User: The target is a helix-hairpin-helix DNA-binding motif class 1 domain-containing protein from Psychrosphaera haliotis, perhaps just one domain of it. The binder is an antibody Fv, a heavy and a light variable domain. Which part of the target does it face?
Target sequence: MKSSVQNTKLDVNAATAEQLVSIKGIGPSKAAAIIKYRNEIGGFTSIEELVEVKGIGQKALANLKLFLKV
Starting design: VH: EVQLVESGGALVQPGRSLRLSCAASGFTFSKFGMHWVRQAPGKGLEWVSGIYMSGRKTGYADSVKGRFTISRDNAKNSLYLQVNSLRAEDTALYYCVKERGGDETDTINSRSFAYWGQGTLVTVSS VL: DIVMTQFPLSLPVTPGEPASISCRSSQSLLDSDGNNWLDWYLQKPGQSPQLLIYLASKRASGVPDRFSGSGSGTDFTLKISRVEAEDVGVYYCMQDTDSYTFGQGTRLEIK

Predicted structure:
């Protein structure tokens, strides 16, 4: 049985820069950095890998997990 | 307590190869980038190579590119550096280095070198 | 390549007095988000290096508040407000933008 309330998170491996900047705390520079890193590693295998993106620390990751999935 | 223990350094002739190892403990190894930094006797520090947490992206100093290969085994909490075609200028103490990483209070993750092992000595001499 | 130049290379200091070490980069370390990607390290005699300052001005865990970093762009300064005997060693700056380059080091000694 599917919950009637489902938090649909954005797939970080499919997201566009425009979709990423819609998330509070992600500006154009950070969105570009996420996409650049995604391309370099051939896609994220866990959401935790986002801390490897320059400028994303653990506190930022905790917030981004509310909006992003792998 | 973070611990990094290097091994595999030796006295070797030019053109030979070594495999350096680093056994890590006291943290979740798979969540951090790792690096090798070297220091020639009486000289300063030189970054050699780095590897991202999943092992799927690596970086190398120009002086070692094509000769050295960094790798990691996250199941064994181990970092490696395969050092091939060794030259006299590769003589150095090789440090295993863990990135600072962030706790839940850090909004920005710098790749600062917060934890260093004791080093393993590679001497390349005819 | 980004070249990191430290000044002075040798710094004799009287205990209890302030010390100041400069680091200059050949390219700006300031990114578009306003961060300066510059670290300071100390290598005490016979020891491995230790991180003192990251992001130009943030003190690493366990580093005494007598250490402070400042600067932006290409010019950076590490200050020790009151030098103690345990502060002797070689100080390195390092840039960590998309690569990693150390300065040549500044030897701090008690005179």
């Amino acid at each position: 049985m599917k919950s009637s309330v489902q938090n649909t998170k954005l797939d970080v491996n499919a997201a566009t820069a425009e979709q990423l900047v819609s998330i509070k705390g992600i500006g154009p520079s950070k969105a570009a950095a996420i996409i650049k890193y995604r391309n370099e590693i051939g896609g994220f295998t866990s959401i935790e890998e986002l801390v490897e993106v320059k400028g994303i620390g653990q506190k930022a990751l905790a917030n981004l997990k509310l909006f992003l999935k792998v | 307590e973070v611990q990094l223990v290097e091994s595999g350094g030796a006295l070797v002739q030019p053109g030979r190869s070594l495999r350096l190892s680093c056994a890590a403990s006291g943290f979740t190894f798979s969540k951090f980038g790792m690096h090798w930094v070297r220091q020639a006797p009486g000289k300063g520090l030189e970054w050699v190579s780095g590897i991202y947490m999943s092992g799927r992206k690596t970086g190398y100093a120009d002086s070692v590119k094509g000769r050295f290969t960094i790798s990691r085994d996250n199941a064994k909490n181990s970092l490696y550096l395969q050092v091939n075609s060794l030259r006299a200028e590769d003589t150095a103490l090789y440090y295993c280095v863990k990135e600072r990483g962030g706790d839940e209070t850090d909004t920005i993750n710098s790749r600062s070198f917060a934890y260093w092992g004791q080093g393993t000595l590679v001497t390349v001499s005819s | 390549d980004i070249v990191m130049t430290q000044f002075p290379l040798s710094l004799p200091v009287t205990p209890g007095e302030p010390a100041s070490i400069s680091c200059r980069s050949s390219q700006s370390l300031l990114d578009s988000d306003g961060n300066n990607w510059l670290d300071w390290y100390l290598q005490k005699p016979g020891q491995s290096p230790q991180l003192l300052i990251y992001l130009a001005s943030k003190r690493a865990s366990g580093v005494p508040d007598r250490f402070s970093g400042s600067g932006s762009g290409t010019d950076f300064t590490l200050k020790i407000s009151r030098v103690e005997a345990e502060d002797v060693g070689v100080y390195y700056c390092m840039q960590d933008t998309d690569s990693y380059t150390f300065g040549q080091g500044t030897r701090l000694e008690i005179k």

Advisor: Helix-hairpin-helix motifs are small folds that commonly bind DNA. The site has three parts. One is an acidic helical face with Glu40, Glu48, Glu49 and Glu52, plus Tyr37 and Ile41. Next comes a loop, Val53 to Gly57, leading into Gln58, Lys59, Ala60 and Asn63. Ser29 and Lys30 lie at the light chain's edge. In the starting model, the heavy chain's CDR-H2 meets the acidic face, its CDR-H3 follows the loop, and light CDR-L1 touches Ser29 and Lys54. Residues are numbered sequentially along each chain. Nothing here was measured: the structures and the binding effects are all computational predictions.

User: In which direction does heavy Glu104Gln, in CDR-H3, push binding?

Advisor: Nowhere, by prediction; it stays put, and the starting design remains the best design so far. Heavy Glu104 only grazes the target's Gln58 and Lys59, and Gln104 just grazes Lys59. Removing a charge probably matters little where contact is this slight.

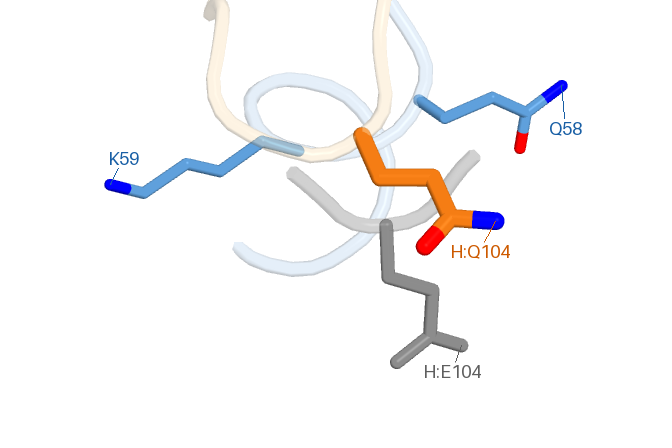
Heavy Glu104Gln in close-up, with the old side chain gray, the new one orange and the target's Gln58 and Lys59 blue. Each close-up shows one of several predicted models, with close polar atoms joined by dashes; a bond that most other predictions lack is treated as absent in the text.

User: Characterise the effect of heavy Asn109Phe, also in CDR-H3, on binding to the target.

Advisor: Unfavourable: predicted binding suffers, and the mutation is dropped. The side chain of heavy Asn109 hydrogen-bonds to the backbone of the target's Val51. For Phe109 the model finds no placement it trusts. A likely reason is that phenylalanine is bulkier and cannot replace that polar contact.

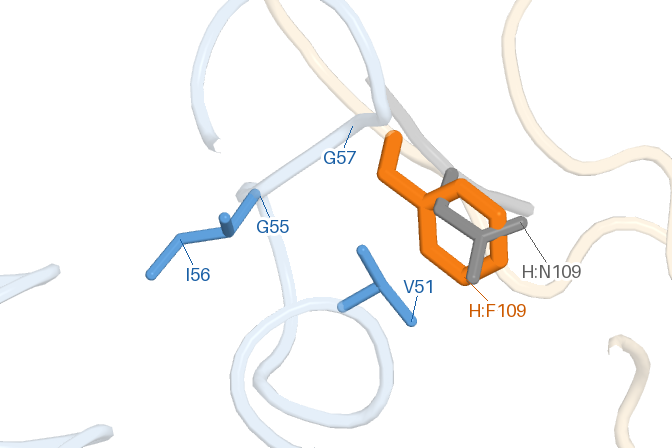
Heavy Asn109Phe in close-up, with the target's Val51, Gly55, Ile56 and Gly57.

User: Verdict on light Trp37Phe, in CDR-L1?

Advisor: Neutral, as computed, so the starting design stands. Light Trp37 lies against the target's Lys54, and Phe37 does the same. Heavy Lys57 also comes to rest on the target's Tyr37. The shared aromatic character may be what counts here, with the larger ring not essential.

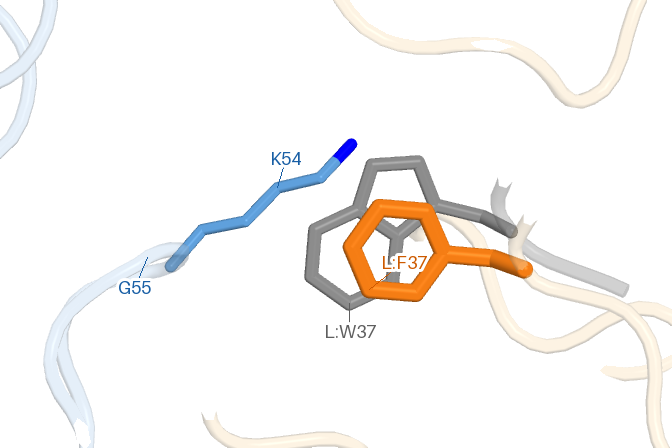
Light Trp37Phe in close-up, with the target's Lys54 and Gly55.

User: In which direction does heavy Lys57Leu, in CDR-H2, push binding?

Advisor: Nowhere, in the model's estimate, and the best design so far is unchanged. Heavy Lys57 forms a salt bridge with the target's Glu40; Leu57 loses it but still lies against Glu40. Elsewhere, heavy Ser54 and Arg111 lose contacts with Glu49 and Glu52, while light Asp31, Ser32 and Asp33 gain contacts with Ser29. Those shifts may offset the lost salt bridge.

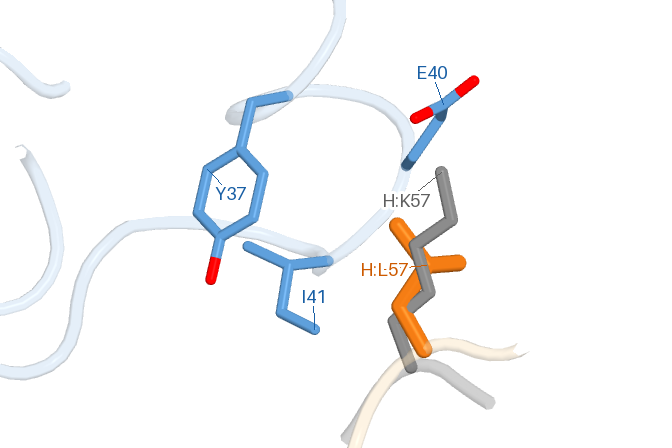
Heavy Lys57Leu in close-up, with the target's Tyr37, Glu40 and Ile41.

User: Characterise the effect of heavy Ser54Glu/Gly102Ile, one mutation in CDR-H2 and one in CDR-H3.

Advisor: Unfavourable: binding is predicted to suffer, and neither mutation is kept. Heavy Ser54 hydrogen-bonds to the target's Glu49, while Gly102 has only marginal contact with Gln58. Neither replacement settles into a reliable position. Placing Glu54 near Glu49 could cause charge repulsion, but the candidate cannot show which mutation does the harm.

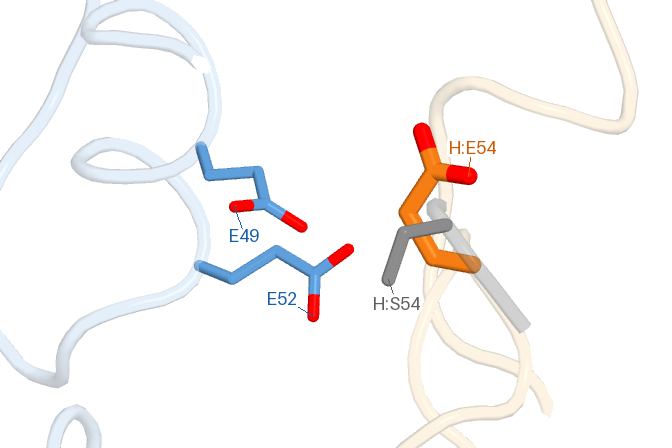
Heavy Ser54Glu in close-up, with the target's Glu49 and Glu52.

User: Verdict on heavy Arg111Ser, in CDR-H3?

Advisor: Neutral by prediction, and the starting design still leads. Heavy Arg111 has a salt bridge with the target's Glu52 and a side-chain hydrogen bond to its backbone; Ser111 keeps no lasting contact. Meanwhile, heavy Asn109 gains side-chain hydrogen bonds to the backbones of Gly55 and Ile56, though Ser54 loses its bond to Glu49. The gains at Asn109 may compensate.

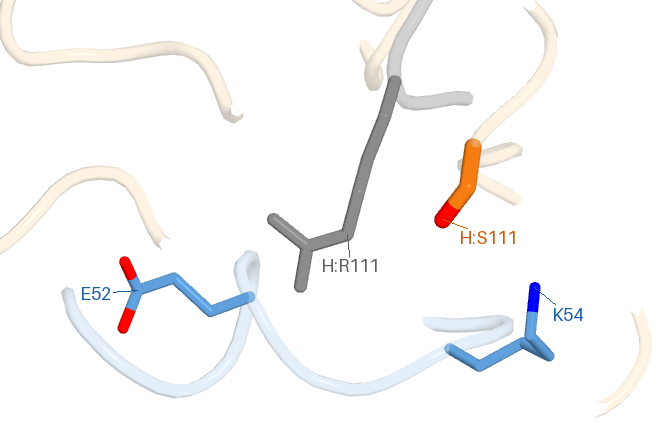
Heavy Arg111Ser in close-up, with the target's Glu52 and Lys54.

User: In which direction does heavy Gly102Ser, in CDR-H3, push binding?

Advisor: Upward, by prediction, so this candidate becomes the best design so far. Heavy Gly102 makes only marginal contact with the target's Gln58. Ser102 rests on Gly57, and its side chain hydrogen-bonds to the backbone of Gln58. A small polar side chain seems to suit this spot. New salt bridges also appear from light Asp33 to Lys30 and from light Asp98 to Lys36.

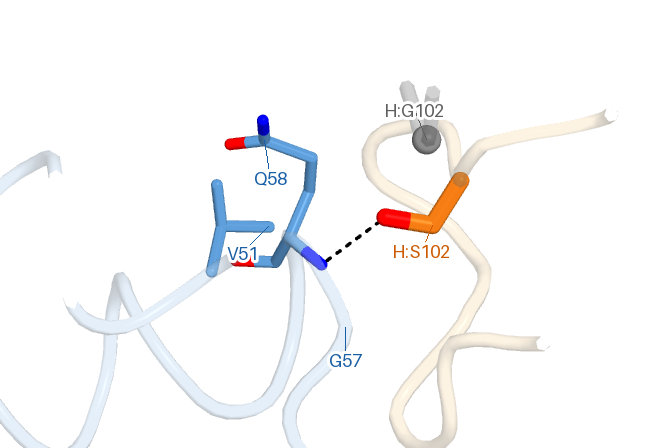
Heavy Gly102Ser in close-up, with the target's Val51, Gly57 and Gln58.

User: With Ser102 in place, characterise the effect of heavy Lys57Glu.

Advisor: Strongly unfavourable: predicted binding falls far below the best design so far, which is retained. Heavy Lys57 rests on the target's Tyr37 and Glu40 and forms a salt bridge with Glu40. Glu57 still touches Glu40, but now brings a like charge to it. Since the uncharged Leu57 was neutral in the starting design, repulsion is a likelier culprit than the missing salt bridge alone.

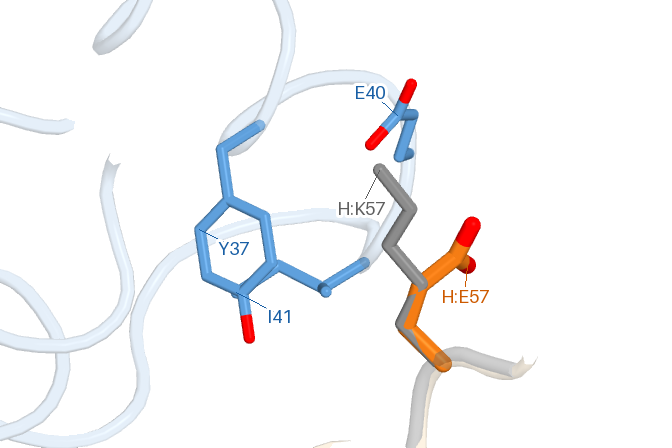
Heavy Lys57Glu in close-up, with the target's Tyr37, Glu40 and Ile41.

User: Verdict on heavy Ser102Gly/light Asp98Gly, the second mutation being in CDR-L3?

Advisor: Detrimental, as modelled, so heavy Ser102 and light Asp98 both stay. Gly102 gives up the packing on the target's Gly57 and the hydrogen bond to the backbone of Gln58. Gly98 gives up the salt bridge with Lys36. The heavy-chain change alone would restore the lower-ranked starting design, which fits the drop; how much Asp98 contributes remains open.

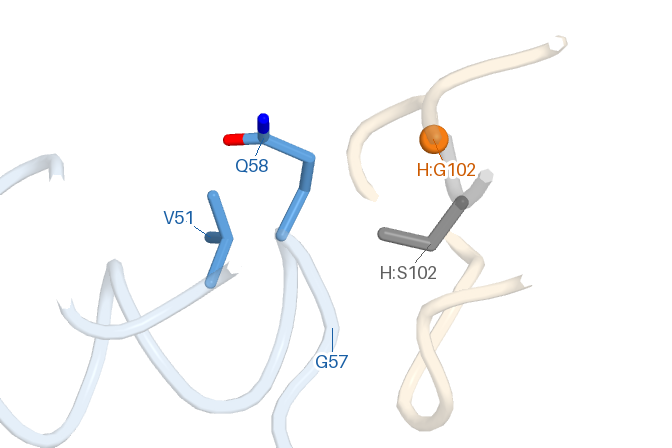
Heavy Ser102Gly in close-up, with the target's Val51, Gly57 and Gln58.

User: In which direction does light Asp31Tyr, in CDR-L1, push binding?

Advisor: Nowhere, by prediction, and the design with heavy Ser102 remains the reference. Light Asp31 has only a faint contact with the target's Ser29, whereas Tyr31 lies against Lys54. The backbone of light Asp96 also gains a hydrogen bond to Lys54, but light Asp33 loses its salt bridge with Lys30. The new contacts and the lost one may balance.

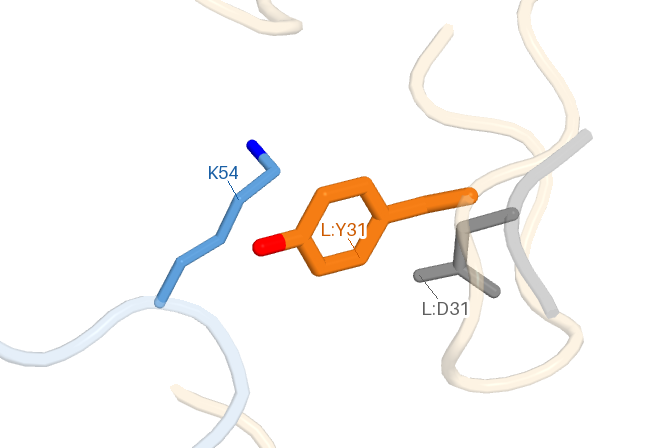
Light Asp31Tyr in close-up, with the old binder laid onto the new pose and the target's Lys54 shown.

User: Characterise the effect of heavy Arg56His, in CDR-H2.

Advisor: Unfavourable: binding is expected to suffer, so Arg56 is kept. Its side chain hydrogen-bonds to the backbones of the target's Ile41 and Gly43, rests on Ile41 and forms a salt bridge with Glu49. His56 still rests on Ile41 and hydrogen-bonds to Glu49, but the other links go. Histidine is probably too short, and too weakly charged, to do all of arginine's work.

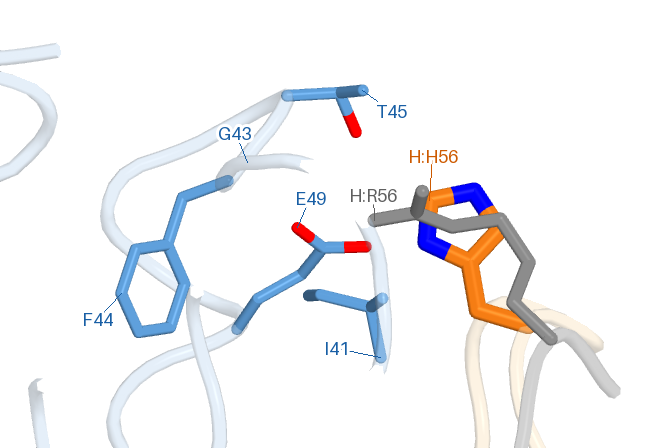
Heavy Arg56His in close-up, with the target's Ile41, Gly43, Phe44, Thr45 and Glu49.

User: Verdict on heavy Thr107Trp, in CDR-H3?

Advisor: Beneficial, by prediction, and Trp107 joins Ser102 in the best design so far. Heavy Thr107 shares a backbone-to-backbone hydrogen bond with the target's Gly57 and rests on Lys59. Trp107 keeps both and also covers Ala60 and Asn63. The larger aromatic surface is the likely advantage.

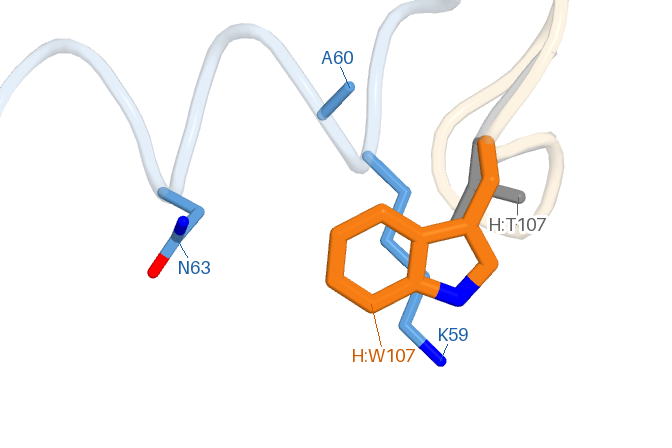
Heavy Thr107Trp in close-up, with the target's Lys59, Ala60 and Asn63.

User: In which direction does heavy Asp103Ser, in CDR-H3, push binding?

Advisor: Nowhere, in the computed ranking, and the best design so far keeps Asp103. Both Asp103 and Ser103 have only slight contact with the target's Gln58 and Lys59, so the charge probably matters little. Light Asp31 and Ser32 gain contacts with Ser29, while heavy Asn109 loses contacts with Val53 and Gly55.

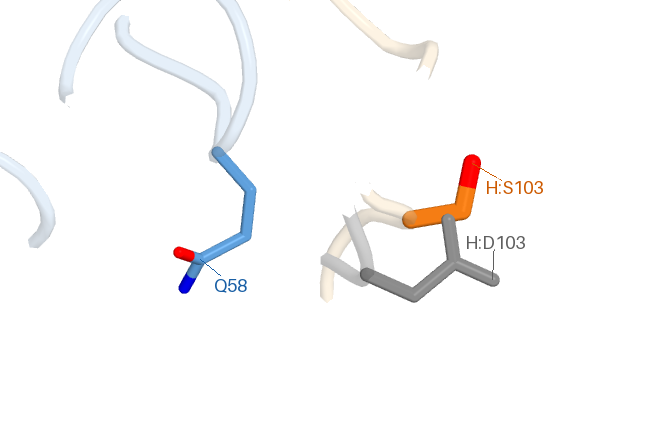
Heavy Asp103Ser in close-up, with the target's Gln58.

User: Characterise the effect of heavy Arg111Phe/light Asp33Leu, in CDR-H3 and CDR-L1.

Advisor: Favourable: predicted binding improves, and both mutations are carried forward. Heavy Arg111 now has only a side-chain hydrogen bond to the backbone of the target's Glu52; Phe111 instead rests on Lys54. Light Asp33 gives up its salt bridge and hydrogen bond to Lys30, while Leu33 keeps the packing on Ser29. More nonpolar surface may help, but the pair was tested together, so neither mutation can claim the gain.

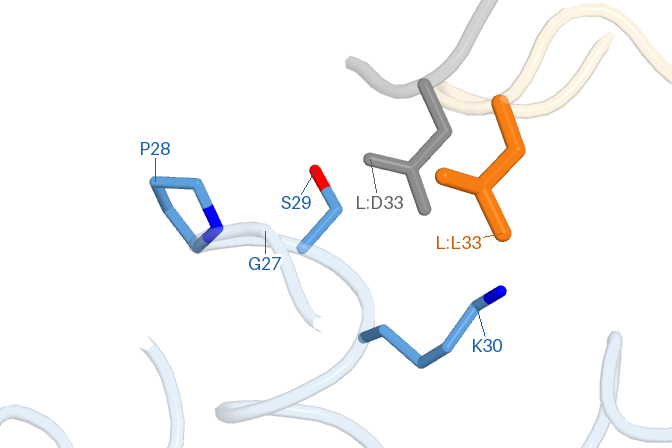
Light Asp33Leu in close-up, with the target's Gly27, Pro28, Ser29 and Lys30.

User: Verdict on heavy Met53Pro/Glu104Pro, in CDR-H2 and CDR-H3?

Advisor: Detrimental, by prediction, so neither proline is kept. Heavy Met53 rests on the target's Glu49 and Glu52, and its backbone hydrogen-bonds to Glu52. Pro53 retains only packing on Glu52. Pro104 actually gains packing on Gln58. The losses at position 53 are a plausible cause, though the two mutations are not separated.

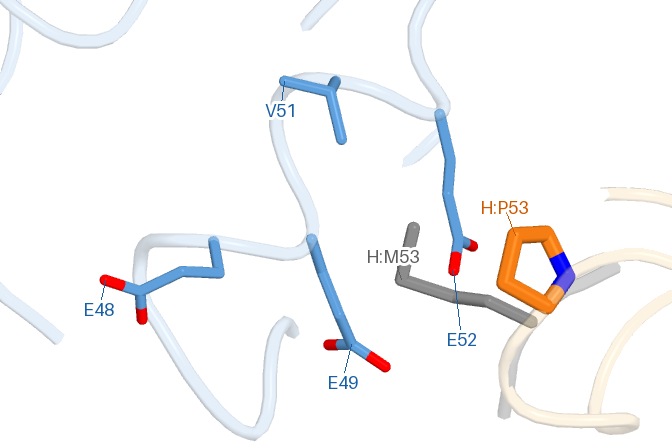
Heavy Met53Pro in close-up, with the target's Glu48, Glu49, Val51 and Glu52.

User: In which direction does heavy Lys31Glu, in CDR-H1, push binding?

Advisor: Downward, by prediction, and Lys31 stays. The contacts do not explain why: neither Lys31 nor Glu31 holds a lasting contact with the target, and heavy Ser54 even gains a hydrogen bond to Glu49. Added negative charge facing an acidic site is one possibility, but only a guess.

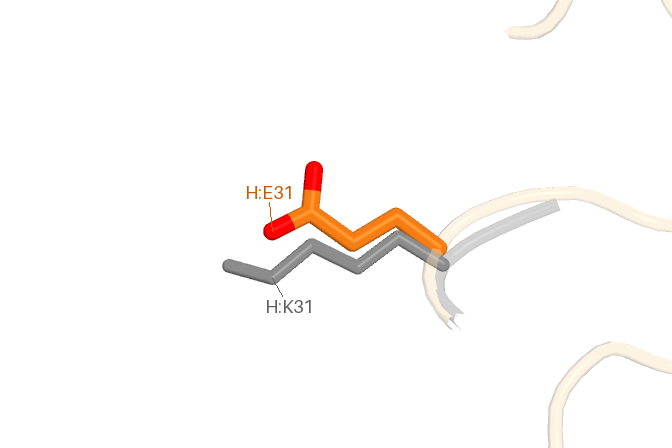
Heavy Lys31Glu in close-up, where no target residue is close enough to be drawn.

User: Which design finishes on top?

Advisor: The one carrying heavy Gly102Ser, Thr107Trp and Arg111Phe with light Asp33Leu. It is predicted to bind far better than the starting design, though the model is only moderately confident in its interface.
Final design: VH: EVQLVESGGALVQPGRSLRLSCAASGFTFSKFGMHWVRQAPGKGLEWVSGIYMSGRKTGYADSVKGRFTISRDNAKNSLYLQVNSLRAEDTALYYCVKERGSDETDWINSFSFAYWGQGTLVTVSS VL: DIVMTQFPLSLPVTPGEPASISCRSSQSLLDSLGNNWLDWYLQKPGQSPQLLIYLASKRASGVPDRFSGSGSGTDFTLKISRVEAEDVGVYYCMQDTDSYTFGQGTRLEIK

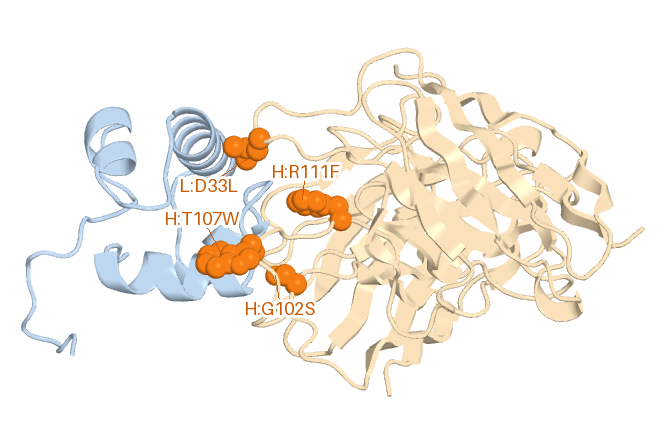
The whole final complex, with the target pale blue, the binder pale orange and the side chains that differ from the start shown as orange spheres.

User: So what does this target want from a binder?

Advisor: On the acidic face, the predictions favor arginine at heavy 56, where histidine does worse. Heavy 57 accepts lysine or leucine, but glutamate beside the target's Glu40 is the clearest thing to avoid. Methionine at heavy 53 looks worth keeping, and glutamate at heavy 54 looks risky, though both hints come from paired mutations.

Along the loop, the predictions favor a small polar serine at heavy 102, asparagine rather than phenylalanine at heavy 109, and a broad aromatic tryptophan at heavy 107, reaching Lys59, Ala60 and Asn63. Phenylalanine at heavy 111 and leucine at light 33 are favored as a pair. At light 37, either tryptophan or phenylalanine can cover Lys54.

Heavy 103 and 104 and light 31 tolerate the single substitutions tried, so they look like less promising places to seek gains. Heavy 31 is a caution: even without direct contact, glutamate there is predicted to hurt.